# A nanobody against a RelE/ParE family toxin from Flexithrix dorotheae

The target, a type II toxin-antitoxin system RelE/ParE family toxin: MELYQVIFSHKAFEDVQEAVEWYEEQKQGLGIEFTLKLEEAKVLLESNPELYRKVEAEIRKMSLKKFPYALFYEIDEPAREVGIIAVLHHKRGPEVFKKRLKLE

The starting nanobody, numbered sequentially like the target: QVQLVETGGGLVQAGGSLRLSCATSGFIFELFNMGWYRQAPGKERELVASISRSGRTNYADSVKGRFTISRDNAKNTISLEMNSLKPDDTAVYYCNIVLRGGGPLDNWGQGTQVTVSS

Co-folded model of the target and the binder:
């Protein structure tokens, strides 16, 4: 069974760095747990990226376990790639995500 | 489980060389800057080398020109080539994530002992 390659955009990378740093500021070890849940999400997207519904055009949303964050991604089926566009807190996610779509 | 496993330490004479390796798991390696820290007995842990996700490196003045950090995103590893070793380099060496603010995550491996004899 061929897996999808999951690729984070530069802005998605920045989202992750901000989240990890914020959680470590709240409590030592929470940033570590965030990275673990994010890796679990990546593994799920590598095998079954189509399980989660589209929220805007071809962009899909997957909520993270335990944390109020979601991954926003698109699937490139010919390339078998999953592009992570954003990793955002649910309160800020809709506005930031829409701005990224308009600029991309 | 986030894991960091350091290897490659040992006893070496001054002027000698060692190569340290760090195997990682439990996080998406390519998303993070990485670094090598060291801690001598009775001292605080200090960052000696870092490498960004794009490959940019930075070094403490005490090791600049002697140590080289590298990363392999395919293997989820970082390495530290240590040349021209001095007794002052004696320490336990650790790898970790380096956050944008410069601090590590509070999750450490066992480290690897480097001892440089005169």
């Amino acid at each position: 069974m061929e897996l999808y390659q999951v690729i984070f955009s530069h802005k998605a990378f920045e989202d992750v760095q901000e989240a990890v740093e914020w959680y470590e500021e709240q409590k030592q070890g929470l940033g570590i747990e965030f990275t673990l849940k994010l890796e679990e999400a990546k593994v799920l997207l590598e095998s079954n990226p189509e399980l989660y519904r589209k929220v805007e055009a071809e962009i899909r949303k997957m909520s993270l376990k335990k944390f109020p964050y979601a991954l926003f991604y698109e699937i490139d089926e010919p390339a078998r790639e999953v592009g992570i566009i954003a990793v955002l807190h649910h309160k800020r996610g809709p506005e930031v995500f829409k701005k990224r779509l308009k600029l991309e | 489980q986030v894991q960091l496993v350091e290897t490659g330490g040992g006893l070496v004479q001054a002027g000698g060389s060692l190569r340290l390796s760090c195997a990682t798991s439990g996080f998406i390696f390519e998303l993070f800057n990485m670094g090598w820290y060291r801690q001598a007995p009775g001292k605080e842990r200090e960052l000696v080398a870092s490498i960004s996700r794009s490959g940019r490196t930075n070094y403490a003045d005490s090791v600049k020109g002697r140590f080289t950090i590298s990363r392999d995103n395919a293997k989820n590893t970082i390495s530290l080539e240590m040349n021209s070793l001095k007794p002052d380099d004696t320490a336990v060496y650790y790898c970790n994530i380096v956050l944008r603010g410069g601090g590590p995550l509070d999750n450490w491996g066992q480290g690897t002992q480097v001892t440089v004899s005169s």

Every structure here is a computer model, and every effect on binding is predicted from those models rather than measured.

## Round 1: arginine in place of Gly26, lysine in place of Ile28

Applied to the starting binder, these CDR1 replacements are predicted to be very detrimental. Originally, the Gly26 backbone hydrogen-bonds to target Glu39, and Ile28 nestles among target Phe8, Leu38, Glu39 and Lys42. The variant finds no reliable pose. Lysine probably suits that partly greasy site poorly, especially beside another lysine, though Arg26 may share the blame.

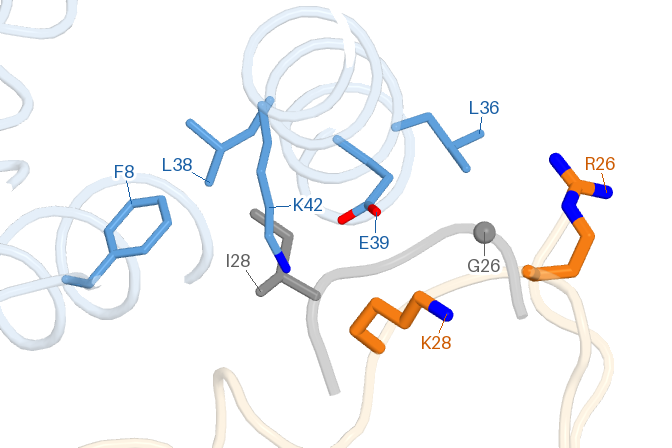
Positions 26 and 28 changing to arginine and lysine near target Phe8, Leu38, Glu39 and Lys42, with old side chains gray, new ones orange and target residues blue. Throughout, dashed lines are the polar contacts of just the one model drawn; the text goes by what most predictions agree on, which may be fewer bonds.

## Round 2: serine in place of Arg53, histidine in place of Gly101

The binder bearing Ser53 and His101 is expected to hold the target about as well as the incumbent, still the starting design. In CDR2, serine gives up the arginine's contact with target Phe13, while in CDR3 histidine keeps the backbone hydrogen bond to target Glu21. Binder Phe32 also loses target Val16. Neither original side chain seems essential, but neither replacement is kept.

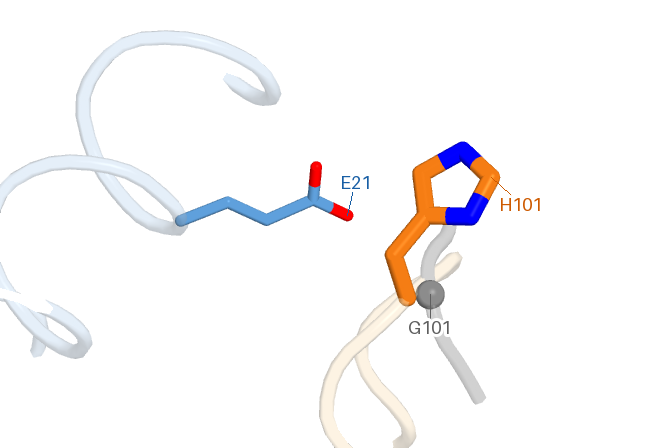
Histidine in place of Gly101, beside target Glu21.

## Round 3: glutamine in place of Leu31

Gln31 makes predicted binding much weaker. Leu31, in CDR1, lies against target Phe8, Phe13 and Val16, with its backbone hydrogen-bonded to target Gln17. With glutamine, no convincing complex forms. A polar amide presumably makes a poor substitute on this hydrophobic patch.

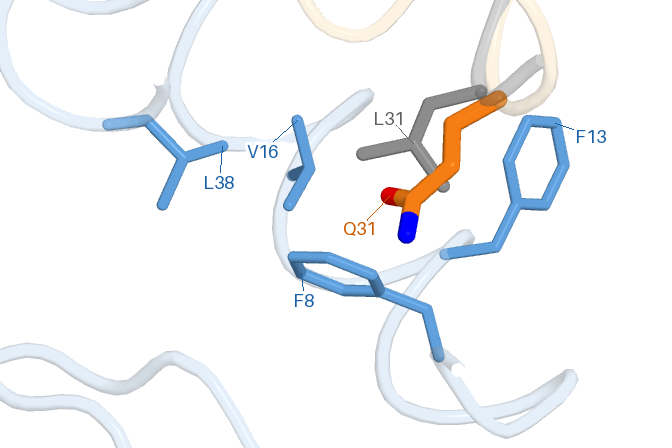
Glutamine in place of Leu31, laid onto the earlier pose near target Phe8, Phe13 and Val16.

## Round 4: isoleucine in place of Leu31, phenylalanine in place of Leu105

Together, these replacements are predicted to harm binding badly. Leu105, in CDR3, rests on target Glu24 and Ile32, and the variant cannot be placed with confidence. Both new residues are hydrophobic, so shape may be at fault, either isoleucine's earlier branch or phenylalanine's bulk.

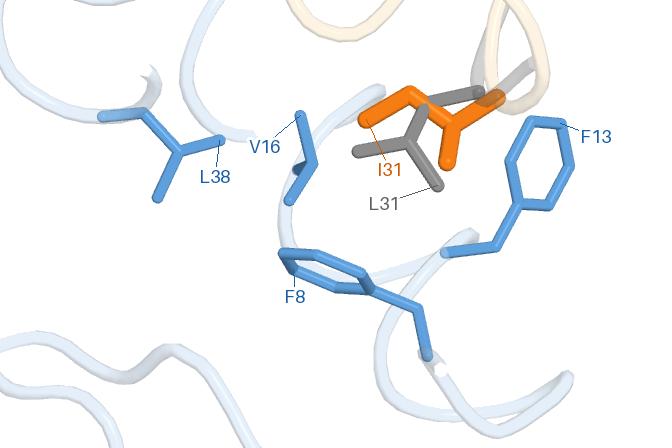
Isoleucine in place of Leu31, laid onto the earlier pose near target Phe8, Phe13 and Val16.

## Round 5: arginine in place of Phe32, phenylalanine in place of Leu105

The binder bearing Arg32 and Phe105 is modelled to stick far less well than the incumbent. Phe32, in CDR1, covers target Val16, Gln17, Val20 and Thr35, and the variant has no dependable pose. Burying a charge there would plausibly be costly, but Phe105 is again a confounder.

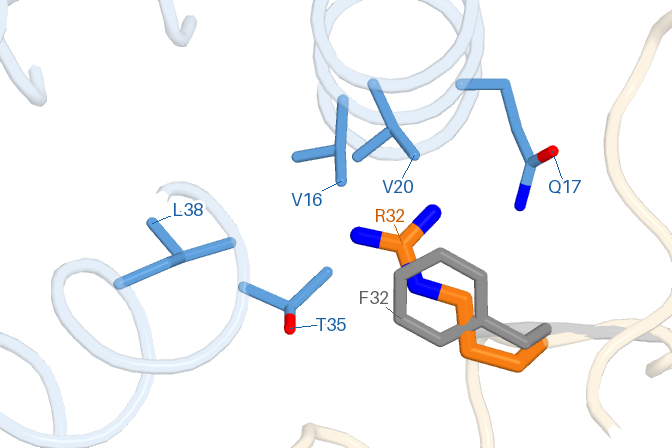
Arginine in place of Phe32, laid onto the earlier pose near target Val16, Gln17, Val20 and Thr35.

## Round 6: threonine in place of Leu99, serine in place of Arg100

This CDR3 pair sharply lowers predicted binding. Leu99 leans on target Glu21, while Arg100 forms a salt bridge with target Glu18 and a backbone hydrogen bond to Glu21. The variant's placement is uncertain. Two short, neutral side chains probably offer too little reach and charge for this acidic helix.

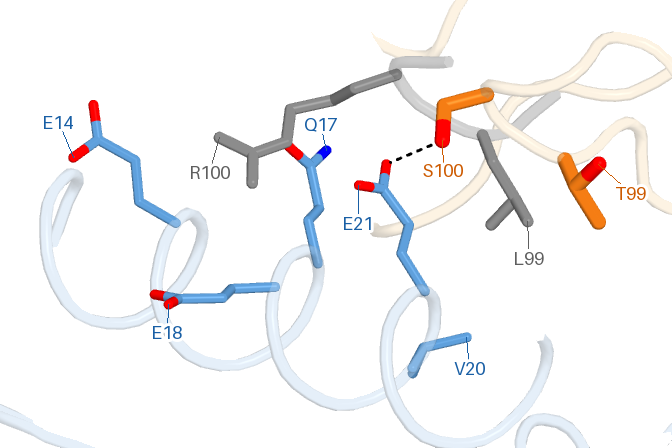
Threonine and serine in place of Leu99 and Arg100, near target Glu18 and Glu21.

## Round 7: aspartate in place of Ser54, glycine in place of Asp106

Applied to this binder, the pair is predicted to be beneficial, and the variant becomes the incumbent. Position 54, in CDR2, has no consistent target contact either way. In CDR3, Asp106 lay against target Gln28, whereas glycine only grazes target Glu24 and Ile32, and binder Leu105 now also reaches target Val20 and Gly31. Shedding a negative charge near Glu24 may let the loop settle, though the replacements are not separated.

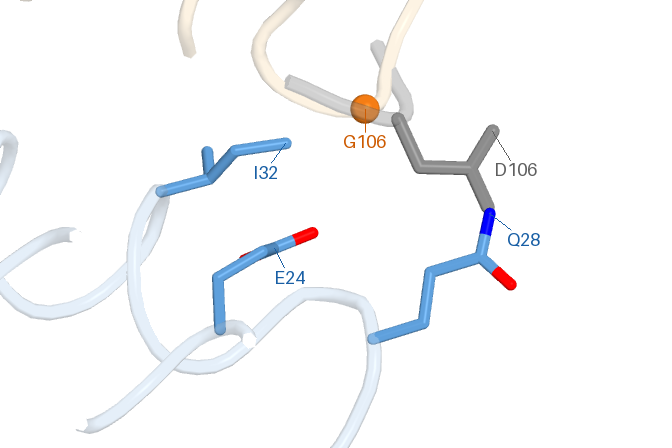
Glycine in place of Asp106, near target Glu24, Gln28 and Ile32.

## Round 8: leucine in place of Phe27

The binder bearing Leu27 is expected to grip less well than the incumbent. The backbone of Phe27, in CDR1, hydrogen-bonds to target Glu39, but leucine merely brushes target Thr35 and Glu39. Binder Gly106 gains a backbone bond to target Glu24, while Arg100 and Leu105 lose target Gln17 and Val20, respectively. The ring may help by holding CDR1 in shape.

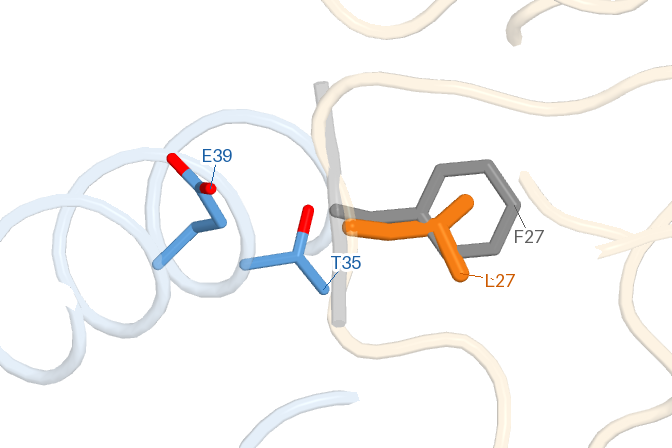
Leucine in place of Phe27, near target Thr35 and Glu39.

## Round 9: arginine in place of Gly103, valine in place of Leu105

These CDR3 replacements improve predicted binding, and both are carried forward. Valine keeps target Glu24 and Ile32 but lets go of Val20 and Gly31. Binder Leu99 picks up target Glu24, and Arg100 loses target Gln17. Arg103, like the glycine, makes no lasting contact here. The contacts do not explain the gain, though extra positive charge might suit this acidic face.

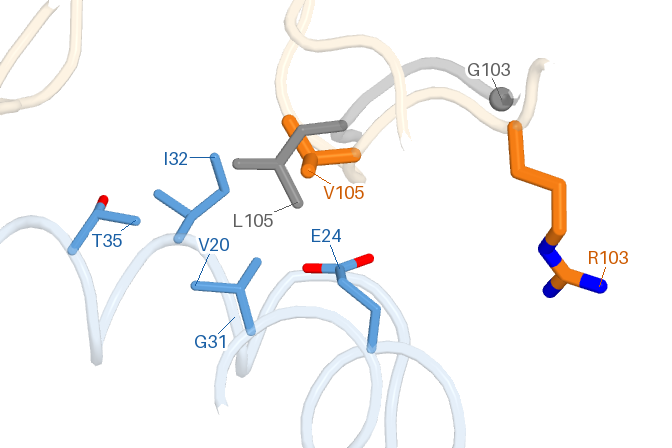
Arginine and valine in place of Gly103 and Leu105, near target Val20, Glu24, Gly31 and Ile32.

## Round 10: leucine in place of Val105, aspartate in place of Gly106

Restoring these two starting residues is predicted to be strongly detrimental. Leucine touches target Glu24 and Ile32 just as valine does. Aspartate trades the backbone hydrogen bond that Gly106 now makes to target Glu24 for packing and a hydrogen bond with target Gln28, and binder Val2 gains target Leu36. The new contacts may not repay the lost bond and a carboxylate near Glu24.

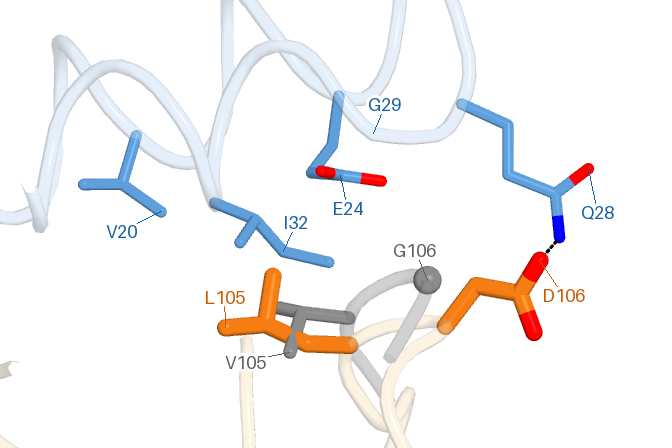
Leucine and aspartate in place of Val105 and Gly106, near target Glu24, Gln28 and Ile32.

## Round 11: tryptophan in place of Leu31, asparagine in place of Phe32

The binder bearing Trp31 and Asn32 is computed to attach far more weakly than the incumbent. Leu31 and Phe32 together cover the target surface from Phe8 and Phe13 to Val20 and Thr35, and without them no trustworthy pose emerges. Tryptophan may be too large, asparagine too small and polar, or both.

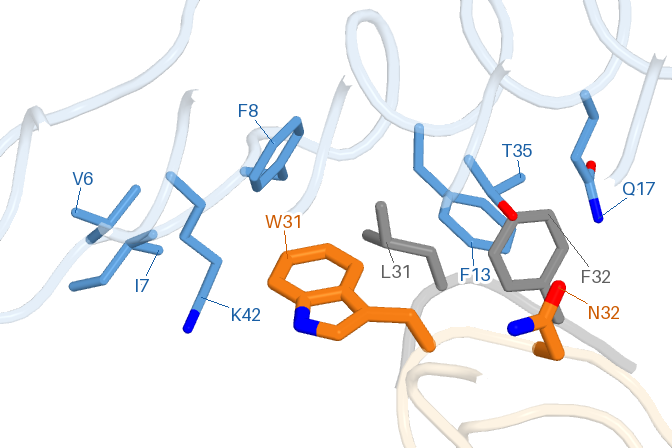
Tryptophan and asparagine in place of Leu31 and Phe32, near target Phe8, Phe13, Gln17 and Thr35.

## Round 12: lysine in place of Arg100

Lys100 leaves predicted binding essentially unchanged, and arginine stays. In the incumbent, Arg100 engages target Glu21 through packing, a salt bridge and a backbone hydrogen bond. Lysine keeps only the last, which suggests that the backbone bond, perhaps with a nearby positive charge, is enough.

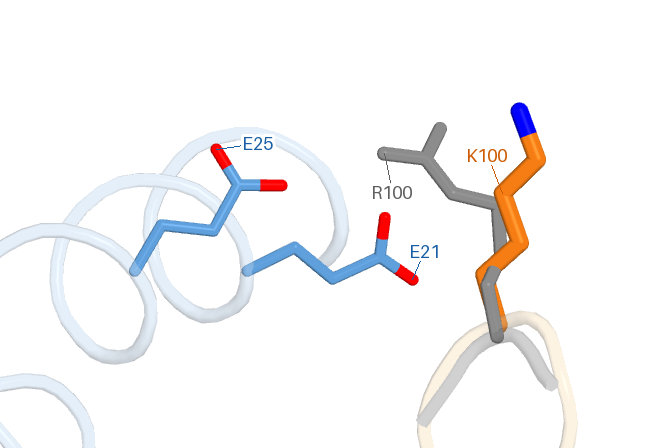
Lysine in place of Arg100, near target Glu21 and Glu25.

## Round 13: leucine in place of Phe27

Applied to the current incumbent, Leu27 is again predicted to be detrimental. The backbone bond to target Glu39 gives way to glancing contact with target Thr35 and Glu39, although binder Leu99 gains target Val20. Seeing this on two backgrounds strengthens the case for a ring at position 27.

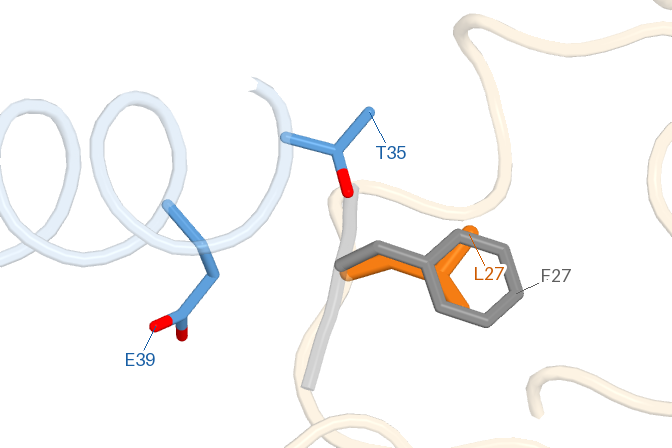
Leucine in place of Phe27, beside target Thr35 and Glu39.

## Round 14: histidine in place of Asn107

The binder bearing His107 is expected to stick better than the incumbent, and takes its place. At the end of CDR3, both residues rest on target Ile32. Binder Val2, in the framework, gains target Leu36, while Leu31 loses target Phe13. The flat imidazole may cover Ile32 better than an amide does, though the contacts alone do not establish that.

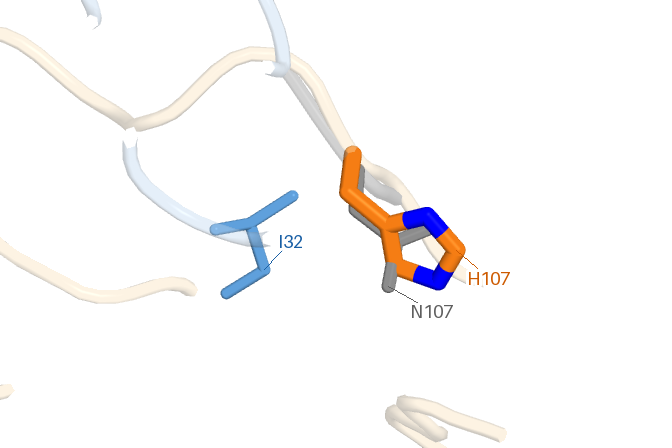
Histidine in place of Asn107, against target Ile32.

## Round 15: glutamine in place of Phe27, threonine in place of Ile97

These replacements greatly weaken predicted binding. In the incumbent, Phe27 makes its backbone bond to target Glu39 and Ile97, in CDR3, just skims target Ile32. The variant has no credible pose. With so little direct side-chain contact to lose, the polar substitutes may instead unsettle the binder's own loops.

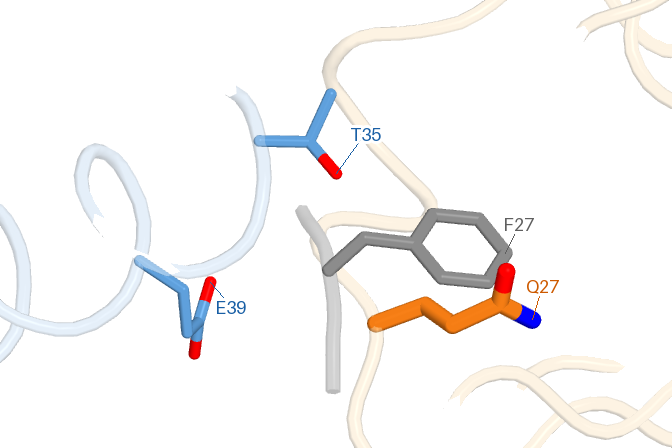
Glutamine in place of Phe27, near target Thr35 and Glu39.

## Round 16: arginine in place of Phe27, asparagine in place of Gly106

This pair is predicted to be highly detrimental. Arg27 loses the backbone bond and only grazes target Glu39 and Lys42. Binder Ile28 leaves target Phe8 and Lys42, gaining Thr35 and a backbone bond to Glu39. Asn106 keeps the bond to target Glu24 and adds Gln28, and binder Arg103 gains a salt bridge with target Glu25. The rearranged CDR1 contacts look the likelier cause, though Asn106 cannot be excluded.

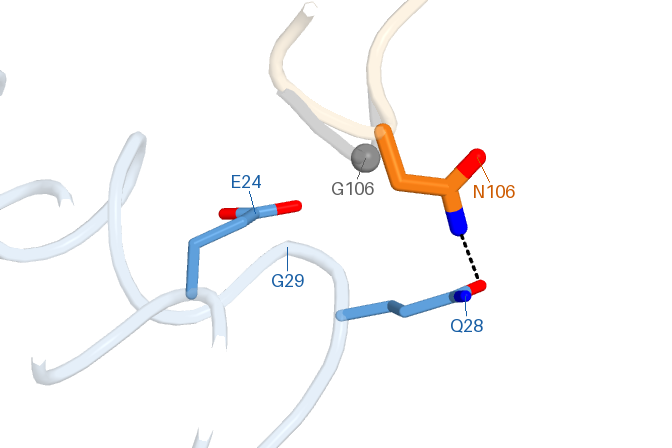
Asparagine in place of Gly106, near target Glu24, Gln28 and Gly29.

## Round 17: tyrosine in place of Phe27, arginine in place of Leu99

The binder bearing Tyr27 and Arg99 is modelled to hold about as well as the incumbent, which stays. Tyrosine exchanges the backbone bond to target Glu39 for packing against target Thr35, hinting that the ring matters more than the bond. Arginine preserves leucine's contacts with target Glu21 and Glu24 and adds a salt bridge to Glu21. Either both are tolerated or their effects cancel.

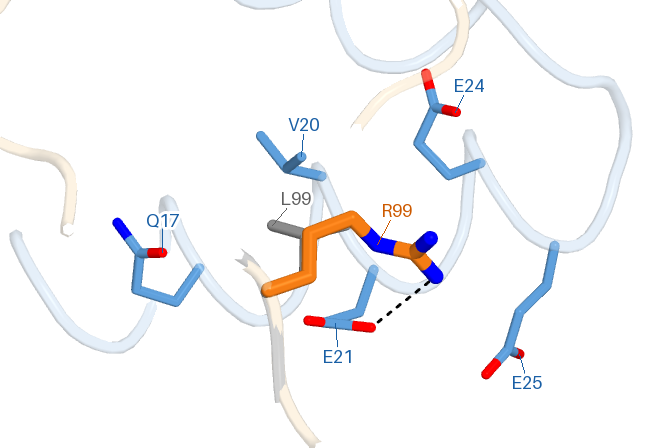
Arginine in place of Leu99, near target Glu21 and Glu24.

## Round 18: leucine in place of Val105, aspartate in place of Gly106

With His107 present, this pair again makes predicted binding much worse. Valine now touches only target Glu24, and leucine adds Ile32, while binder Leu31 regains target Phe13. Aspartate once more abandons the backbone bond to target Glu24 for contact with Gln28. The extra packing does not appear to compensate.

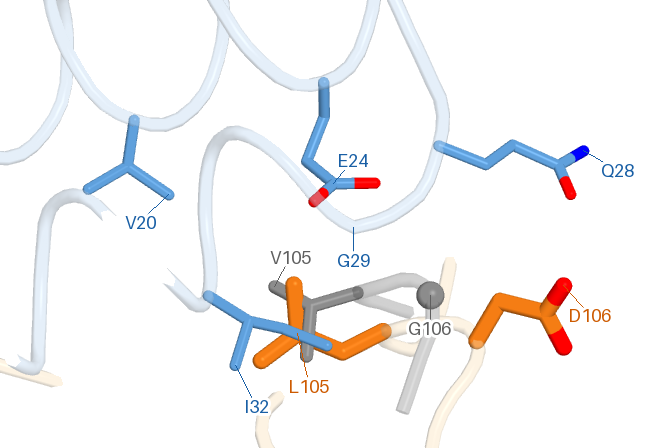
Leucine and aspartate in place of Val105 and Gly106, beside target Glu24, Gln28 and Ile32.

## Round 19: asparagine in place of Gly26, leucine in place of Val105

Applied together, these replacements are predicted to be detrimental. Leucine extends valine's contact with target Glu24 to Gly31 and Ile32, and binder Leu31 regains target Phe13. Gly26 lightly touches target Thr35, Leu36 and Glu39, and asparagine skims only the latter two. Binder Val2 loses target Leu36, and Phe27 loses its bond to Glu39. A side chain at 26 may disturb CDR1, but Leu105 could also contribute.

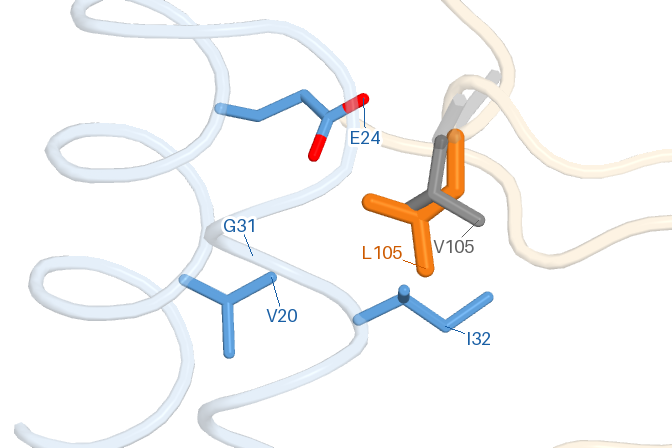
Leucine in place of Val105, near target Glu24, Gly31 and Ile32.

## The resulting design

The best design is the incumbent from round 14: QVQLVETGGGLVQAGGSLRLSCATSGFIFELFNMGWYRQAPGKERELVASISRDGRTNYADSVKGRFTISRDNAKNTISLEMNSLKPDDTAVYYCNIVLRGGRPVGHWGQGTQVTVSS

It carries Asp54, Arg103, Val105, Gly106 and His107, has a confidently modelled interface, and is predicted to bind far better than the starting nanobody. In this model, Arg103 lies against target Glu24 and Glu25 and hydrogen-bonds to the Glu24 backbone.

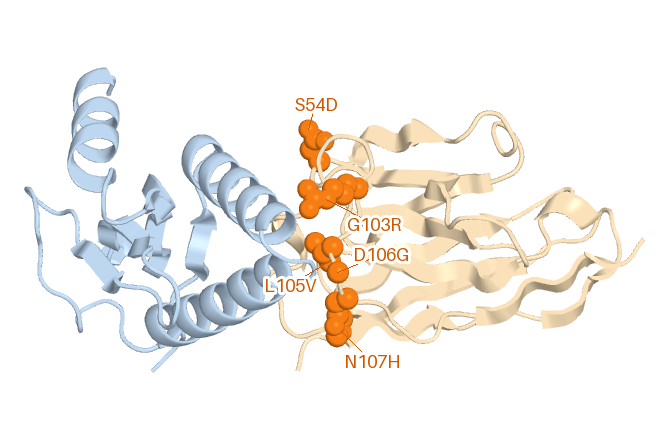
The whole complex, with the target pale blue, the binder pale orange and side chains that differ from the start as orange spheres.

## What this target wants from a binder

The predictions favor a hydrophobic CDR1, with Ile28 against target Phe8 and Leu38, Leu31 against Phe8 and Val16, and Phe32 against Val16, Val20 and Thr35. Every variant altering these three fares badly, though only Leu31 is tested alone. Binder position 27 appears to need an aromatic ring, and position 26 is safest as glycine.

Along the target's acidic stretch at Glu21, Glu24 and Glu25, the models favor CDR3 backbone hydrogen bonds and long or basic side chains: leucine or perhaps arginine at 99, arginine or lysine at 100, and arginine at 103. Compact Val105 and Gly106 suit the approach to Glu24, although neither is tested alone, and His107 is preferred against target Ile32.

The predictions argue against polar or charged residues on the hydrophobic patch, shortening positions 99 and 100 together, and restoring Leu105 with Asp106. Added contacts are no guarantee of improvement, as several variants gain them and are still predicted to bind less well.